Mutating a nanobody against the bacterial toxin RelE

The target was RelE, the toxin of a bacterial addiction module.

Target sequence: MALKLDLERRARDFLDGLPAKQFRQVAVRLFDLLRDPDAPDTSALKNSPYRRADVGEYRIVYRVAVDVLIVPLVGRIYGG

Starting nanobody sequence: EVQLVESGGGVVQPGGSLRLSCAASGFTFSDYWMYWYRQAAGIERELIASISGGGSANYVDSVKGRFTISRDNSENTMYLQMNSLRAEDTGLYYCARDDVVQGPDIEFSAYWGQGTLVTVSS

Predicted complex (target, then binder):
């Protein structure tokens, strides 16, 4: 079943601030998650409906709600 | 502070209708996905419906066609219209907003109301 993508405002804002190469890197990862949100290289976050996927130095936090992949957060792994 | 208050629950006969409300305060309501969950006795809370900030609605199969989620961002209120109620819909209904925050680790928080009880009985 095809998932729809919903990037919440702060995730969109973070992506809009990336250089073009890094933006494309994260976008490709998002596309892969739409096809397989439970791929082996993703992790469930404890006690939550959210999952995590890493791509380069970036982390995508997301959940699936019925037929939508909802992304509230994209951030740098080392920017902590 | 984030507050969610559910109301509108009650006792109805099978086939009846109820409209639940969720009054929200303490955050920019229109920025967030909102959720309805329900919990029957002895069972984990289950997601039943969700709605984006812009009003796009999604439903689990067991309520599709019978329940309608909606929101009024100007009133900071989400609704659940429940029609054709069945005994299996009996439970405590919660509205929810969740949040994830970046730090050294990802921190997850769930914000719930106290719930509103729906009883469907003959």
């Amino acid at each position: 079943m095809a998932l729809k993508l919903d990037l919440e405002r702060r995730a969109r804002d973070f992506l809009d601030g990336l250089p073009a190469k890094q933006f494309r890197q994260v976008a490709v990862r998002l596309f892969d998650l739409l096809r397989d949100p439970d791929a082996p290289d993703t992790s469930a976050l404890k006690n939550s409906p959210y999952r995590r996927a890493d791509v380069g130095e970036y982390r995508i936090v997301y959940r699936v709600a019925v037929d939508v992949l909802i992304v509230p957060l994209v951030g740098r792994i080392y920017g902590g | 502070e984030v507050q969610l208050v559910e109301s509108g629950g009650g006792v109805v006969q099978p086939g009846g209708s109820l409209r639940l409300s969720c009054a929200a305060s303490g955050f920019t309501f229109s920025d967030y996905w909102m959720y309805w969950y329900r919990q029957a006795a002895g069972i984990e809370r289950e997601l039943i419906a969700s709605i984006s900030g812009g009003g796009s609605a999604n439903y689990v199969d067991s309520v599709k066609g019978r329940f309608t989620i909606s929101r009024d961002n100007s009133e900071n209120t989400m609704y659940l219209q429940m029609n054709s109620l069945r005994a299996e819909d009996t439970g405590l209904y919660y509205c929810a907003r969740d949040d994830v925050v970046q730090g050294p680790d990802i921190e997850f928080s769930a914000y719930w109301g106290q719930g509103t009880l729906v009883t469907v009985s003959s």

The site lay mostly on the target's strands and loops, combining hydrophobic residues such as Y50, V61, I70 and L73 with charged ones such as D6, R63 and, on a helix, R10. Numbering runs sequentially along each chain, without an antibody scheme. All structures and binding outcomes here were computed, and none was measured. Each candidate was made from the working design, meaning the best one up to that point.

1. The F108Y variant was predicted to bind more strongly than the starting nanobody. In CDR3, both rings lay against the target loop N47, S48, P49 and Y50, while binder framework residue L47 gained a contact with target A65. The added hydroxyl may have suited this partly polar loop, although it showed no hydrogen bond to the target. This became the working design.

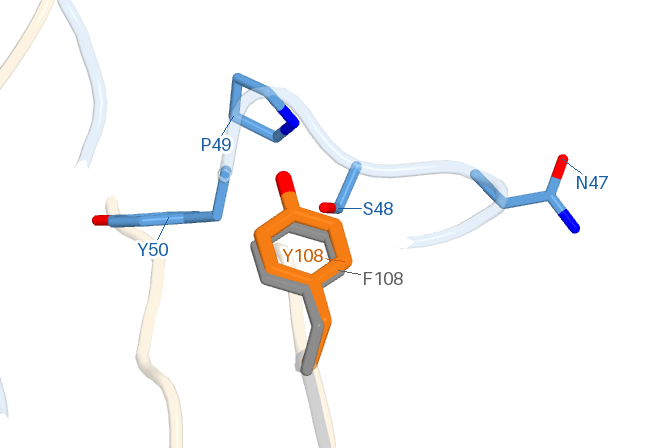
F108Y is shown beside target N47, S48, P49 and Y50, with the old side chain gray, the new one orange and target residues blue. Here and below, any dashes link polar atoms that lie close in one sampled model; a bond that most other predictions lack is treated as absent in the text.

2. For D99Q/Q102M, the predicted affinity declined. In CDR3, glutamine 99 gave up the aspartate's salt bridge to target R10. Methionine 102 still touched target L73 and reached R59 and G75, but lost a hydrogen bond to the backbone of target R76. The extra packing apparently did not repay the lost polar contacts, though neither mutation could be blamed separately. Both were dropped.

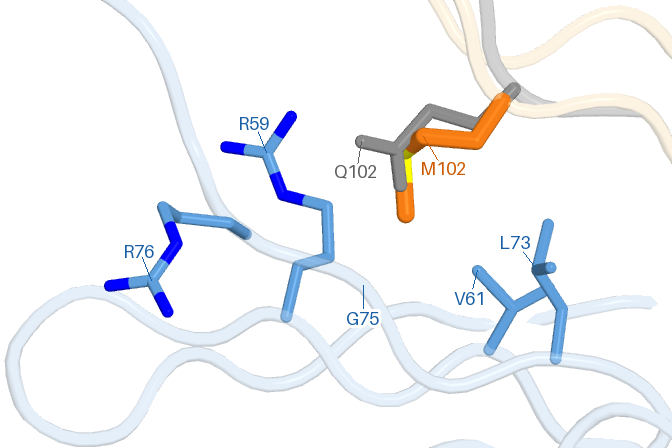
Q102M is shown with target R59, V61, L73, G75 and R76.

3. Taking on V101W brought essentially no change in modelled binding. Valine and tryptophan alike only grazed target R10 and L73, suggesting that this CDR3 position had little use for bulk. Binder N58 gained a hydrogen bond to target K4, while binder Q102 lost its hold on target L73 and R76. Valine stayed.

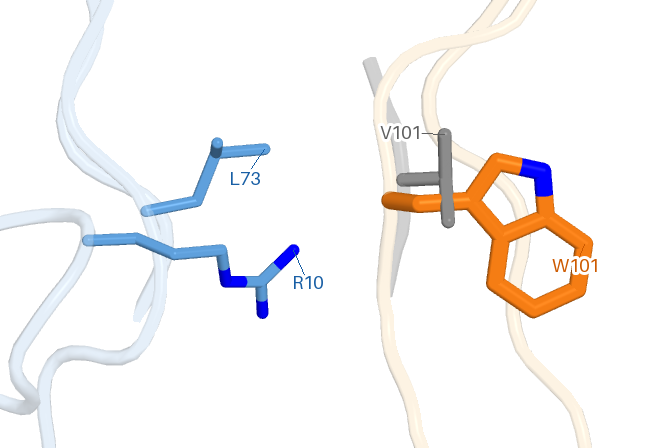
V101W is shown near target R10 and L73.

4. When introduced into CDR1, W33L impaired predicted binding. Tryptophan had spread across target D6, E8, V68 and I70, whereas leucine reached only I70. A smaller aliphatic side chain probably covered too little of this mixed polar and hydrophobic patch, and the mutation was discarded.

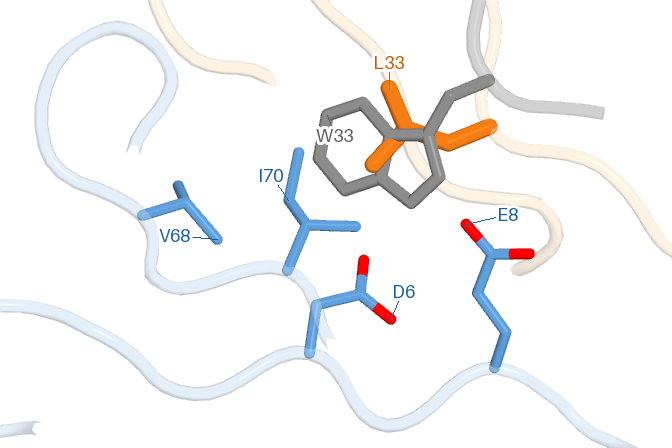
W33L is shown with target D6, E8, V68 and I70.

5. Set against the working design, I106W was computed to be inferior. The CDR3 isoleucine had rested on target L45, R59 and V61, and tryptophan traded L45 for L73 and G75. Binder Y37 also lost its hydrogen bond to target R63, and binder V100 its contact with target P72. The large ring may have disturbed the surrounding fit. Isoleucine was retained.

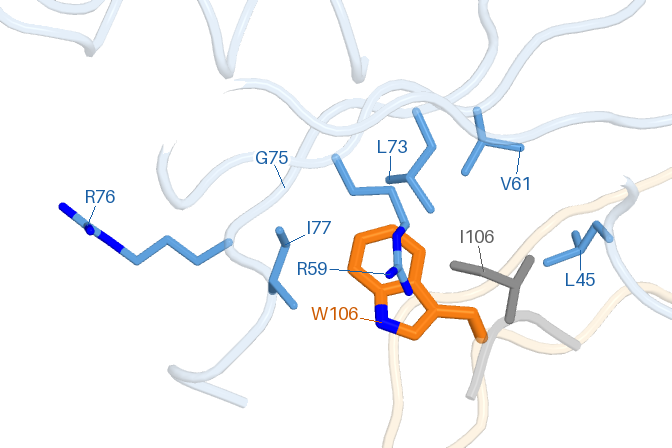
I106W is shown among target L45, R59, V61, L73 and G75.

6. Predicted binding strength for Y35E/Q102V was far lower than for the working design. Binder Y35, in CDR1, had hydrogen-bonded to target R63 and leaned on R63 and I70, while binder Q102 had met target L73 and the R76 backbone. The variant could not be placed reliably on the target, so its contacts and each mutation's share remained unknown. It was set aside.

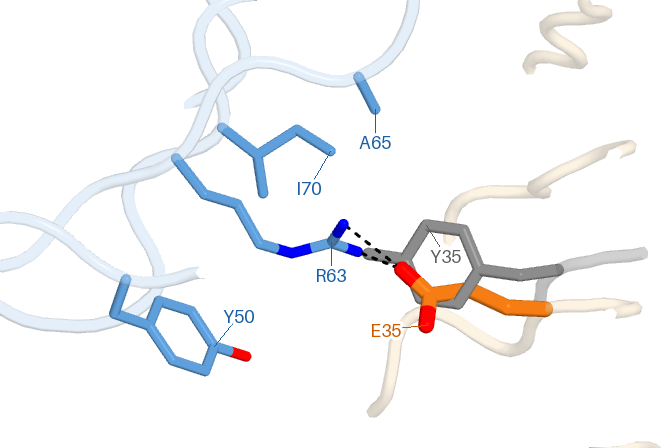
Y35E is shown with target Y50, R63, A65 and I70.

7. The Y35N/N58Q variant was predicted to bind much less strongly than the working design. It replaced the same tyrosine and lengthened the CDR2 residue that had touched target V66. Again no dependable binding arrangement emerged, and the pair was dropped. Losing binder Y35 was the common suspect, but neither this candidate nor the previous one isolated it.

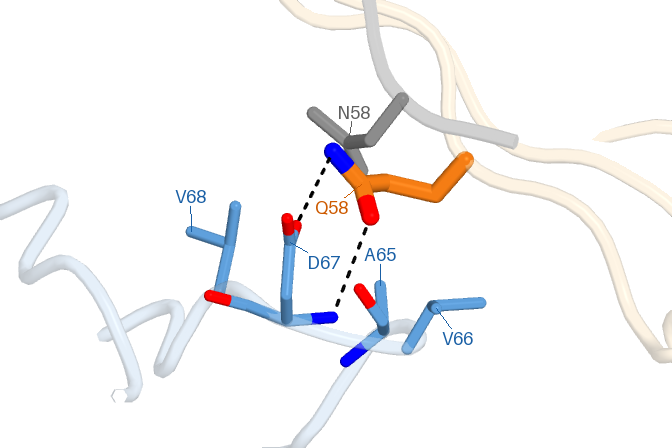
N58Q is shown beside target A65, V66, D67 and V68.

8. For Q102F, the computed affinity improved. Phenylalanine surrendered the hydrogen bond to the target R76 backbone, but extended the packing from target L73 to R59, V61, V74 and G75. Binder I106 also reached target R52. A flat ring over this largely nonpolar strand surface was apparently worth more than the polar bond. Q102F was carried forward.

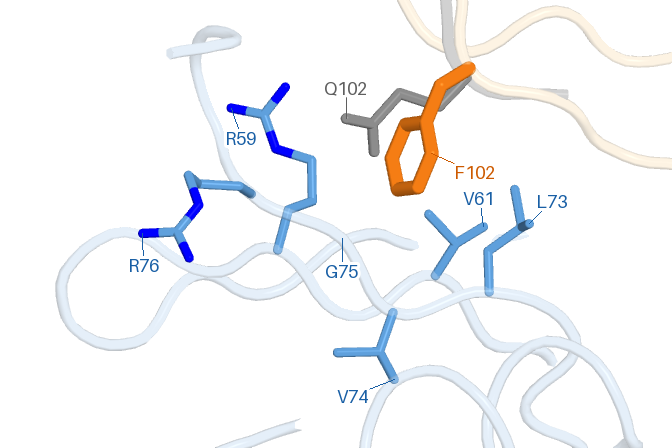
Q102F is shown with target R59, V61, L73, V74, G75 and R76.

9. Taking on the reversion Y108F resulted in a loss of predicted binding. Phenylalanine kept target S48, P49 and Y50 and added N47, which the tyrosine no longer touched. Elsewhere, binder Y35 lost its hydrogen bond to target R63. The local contacts did not explain the preference, but it agreed with the first candidate, and tyrosine stayed.

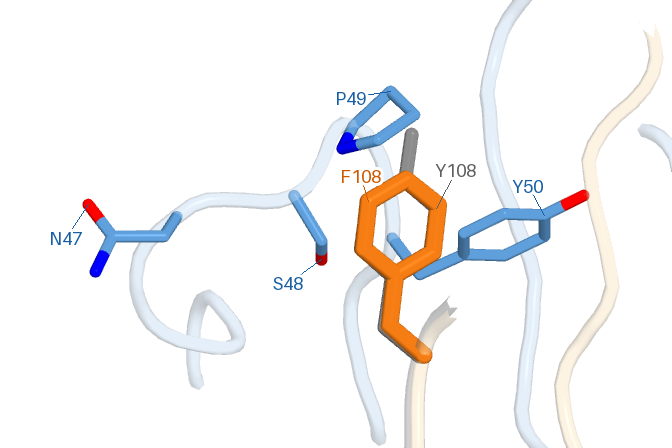
Y108F is shown against target N47, S48, P49 and Y50.

10. When introduced, Y108W severely impaired modelled binding. Tryptophan also added target N47 to the loop contacts, while binder W33 lost a hydrogen bond to target D6. The bigger ring may have shifted how the nanobody sat, though the contacts hardly accounted for so large a drop. It was not kept.

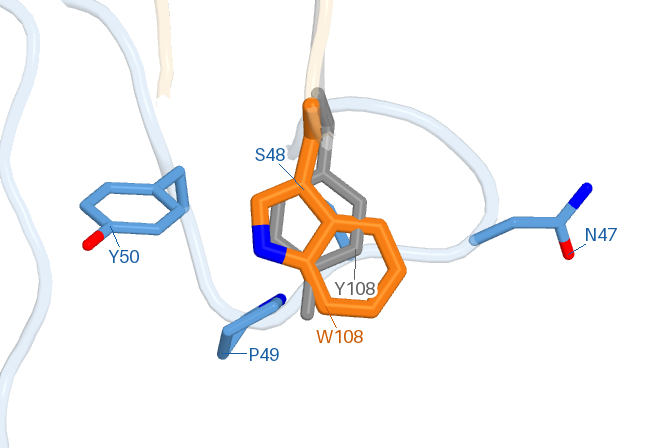
Y108W is shown against target N47, S48, P49 and Y50.

11. Compared with the working design, W33Y/N58S was superior in predicted binding. Tyrosine 33 preserved the hydrogen bond to target D6 and the packing against D6 and I70, while releasing E8 and V68. Serine 58 stayed on target V66 and hydrogen-bonded to D67, where asparagine had by then been bonding to target K4. Either mutation could have supplied the gain, and both were carried forward.

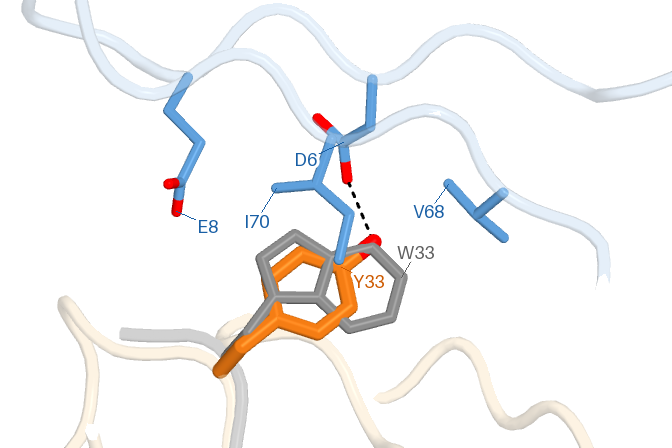
W33Y is shown with target D6, E8, V68 and I70.

12. Computed binding strength for D98S was far below that of the working design. Serine preserved this CDR3 position's hydrogen bond and packing with target Y50, but could not replace the salt bridge to target R63. With no other contact lost, the charge pairing was the likely reason. Aspartate remained.

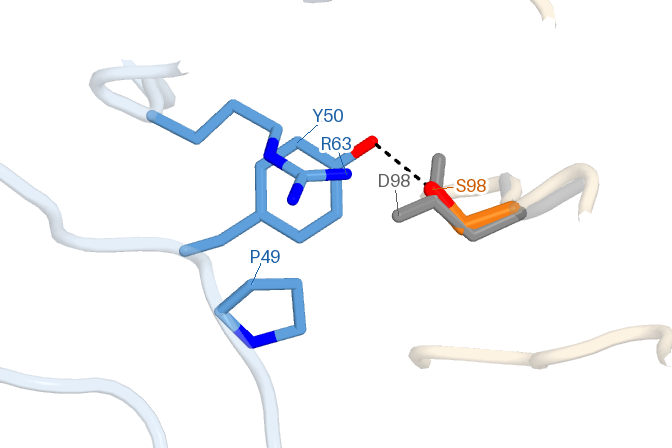
D98S is shown with target P49, Y50 and R63.

13. The Y59I variant was predicted to bind more strongly than the working design. Both side chains at this CDR2 position merely brushed target V66, but the binder's neighboring framework residue V60 now settled against it. The benefit may therefore have been indirect, with the smaller residue allowing a closer approach. Y59I was kept.

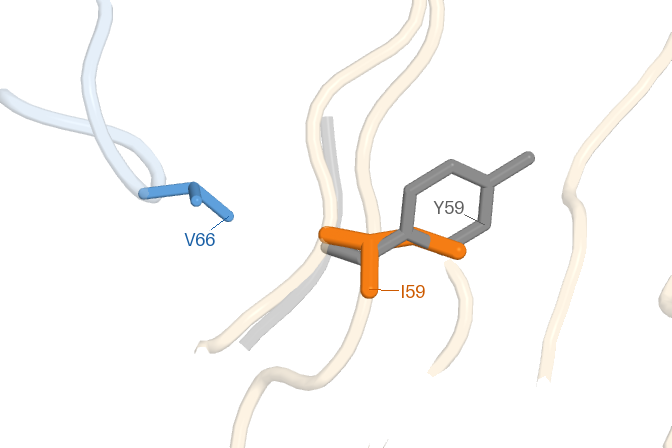
Y59I is shown near target V66.

14. For V100L, the predicted affinity declined sharply. The CDR3 valine had nestled among target Y50, V61, P72 and L73, with a backbone hydrogen bond to target R10. Leucine retained only Y50 and P72. The links from binder D99 to target R10 and binder F102 to target V61 also vanished, as did the hydrogen bond from binder Y35 to target R63. The space seemed too tight for leucine, and valine stayed.

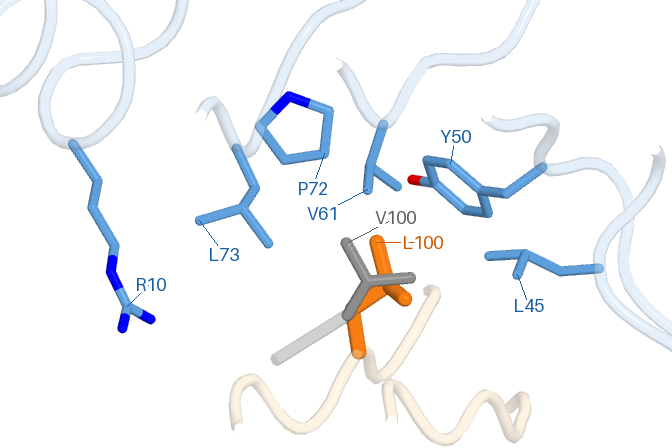
V100L is shown among target R10, Y50, V61, P72 and L73.

15. Taking on D99V/Y108F brought a large loss of modelled binding. Valine 99 forfeited the salt bridge to target R10, while phenylalanine 108 kept the same loop contacts. Binder L47 and V60 also came away from target V66. Y108F alone had cost less in an earlier design, suggesting that removing the charge added to the damage. Neither was adopted.

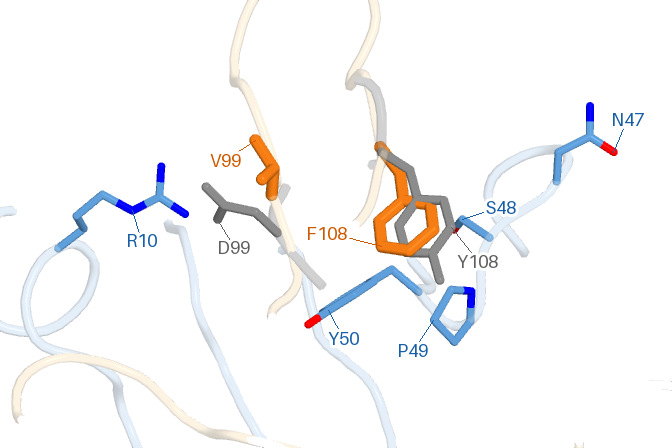
D99V and Y108F are shown with target R10, N47, S48, P49 and Y50.

16. Introduced by itself, Y35N greatly impaired predicted binding. Asparagine still hydrogen-bonded to target R63 but lost the ring's packing against R63 and I70. Binder Y37 lost its own bond to that arginine, and binder L47 and V60 left target V66. A hydrogen bond alone was apparently insufficient, consistent with both earlier candidates lacking this tyrosine. Y35 was retained.

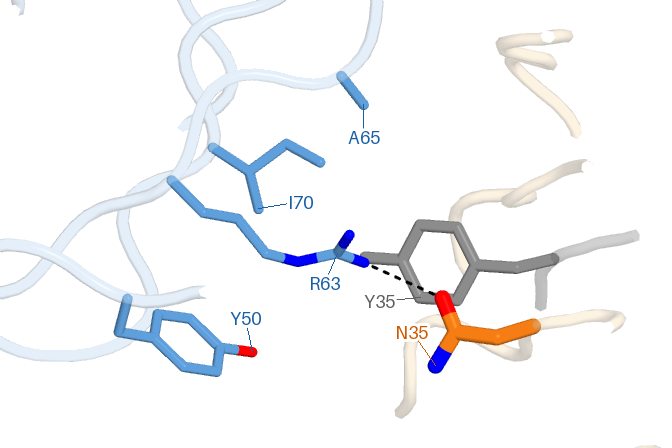
Y35N is shown with target Y50, R63, A65 and I70.

17. Set against the working design, S50R/S58R was computed to be far inferior. In CDR2, serine 50 had scarcely reached target A65 and V66, whereas arginine pressed on A65 and V68. Arginine 58 touched target V66 and V68 and replaced the hydrogen bond to D67 with a salt bridge, but sat near the positive target K4. Repulsion or crowding may have outweighed the new contacts, and the pair was rejected without their effects being separated.

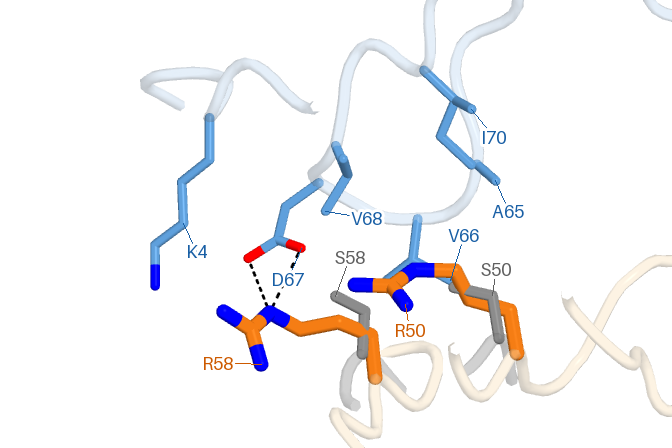
S50R and S58R are shown with target K4, A65, V66, D67 and V68.

The best design was candidate 13, carrying W33Y/N58S/Y59I/Q102F/F108Y. It was predicted to bind far better than the starting nanobody, with a confidently modelled interface.

Final sequence: EVQLVESGGGVVQPGGSLRLSCAASGFTFSDYYMYWYRQAAGIERELIASISGGGSASIVDSVKGRFTISRDNSENTMYLQMNSLRAEDTGLYYCARDDVVFGPDIEYSAYWGQGTLVTVSS

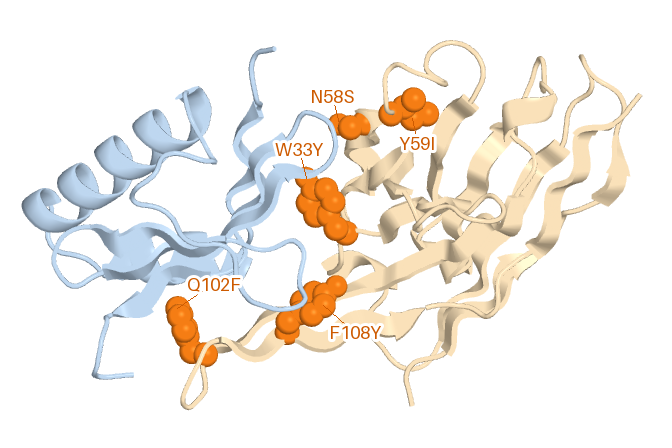
The final complex is shown with the target pale blue, the binder pale orange and the side chains that differ from the start as orange spheres.

For this target, the predictions favored aromatic packing combined with acidic partners for two target arginines. Target R63 was held by binder D98, Y35 and Y37, and target R10 by binder D99 and the backbone hydrogen bond at V100. The case for D99 rested on double mutations only. The preferred binder rings were phenylalanine at 102 on the hydrophobic strands, tyrosine at 108 on the loop around target P49, and an aromatic hydrogen-bond donor at 33 facing target D6. Near target V66, the models favored binder I59 and S58, the latter tested only alongside W33Y.

The predictions argued against neutralizing the binder's aspartates at 98 and 99, removing the rings at 33 or 35, enlarging V100, I106 or Y108, and placing arginines together at 50 and 58.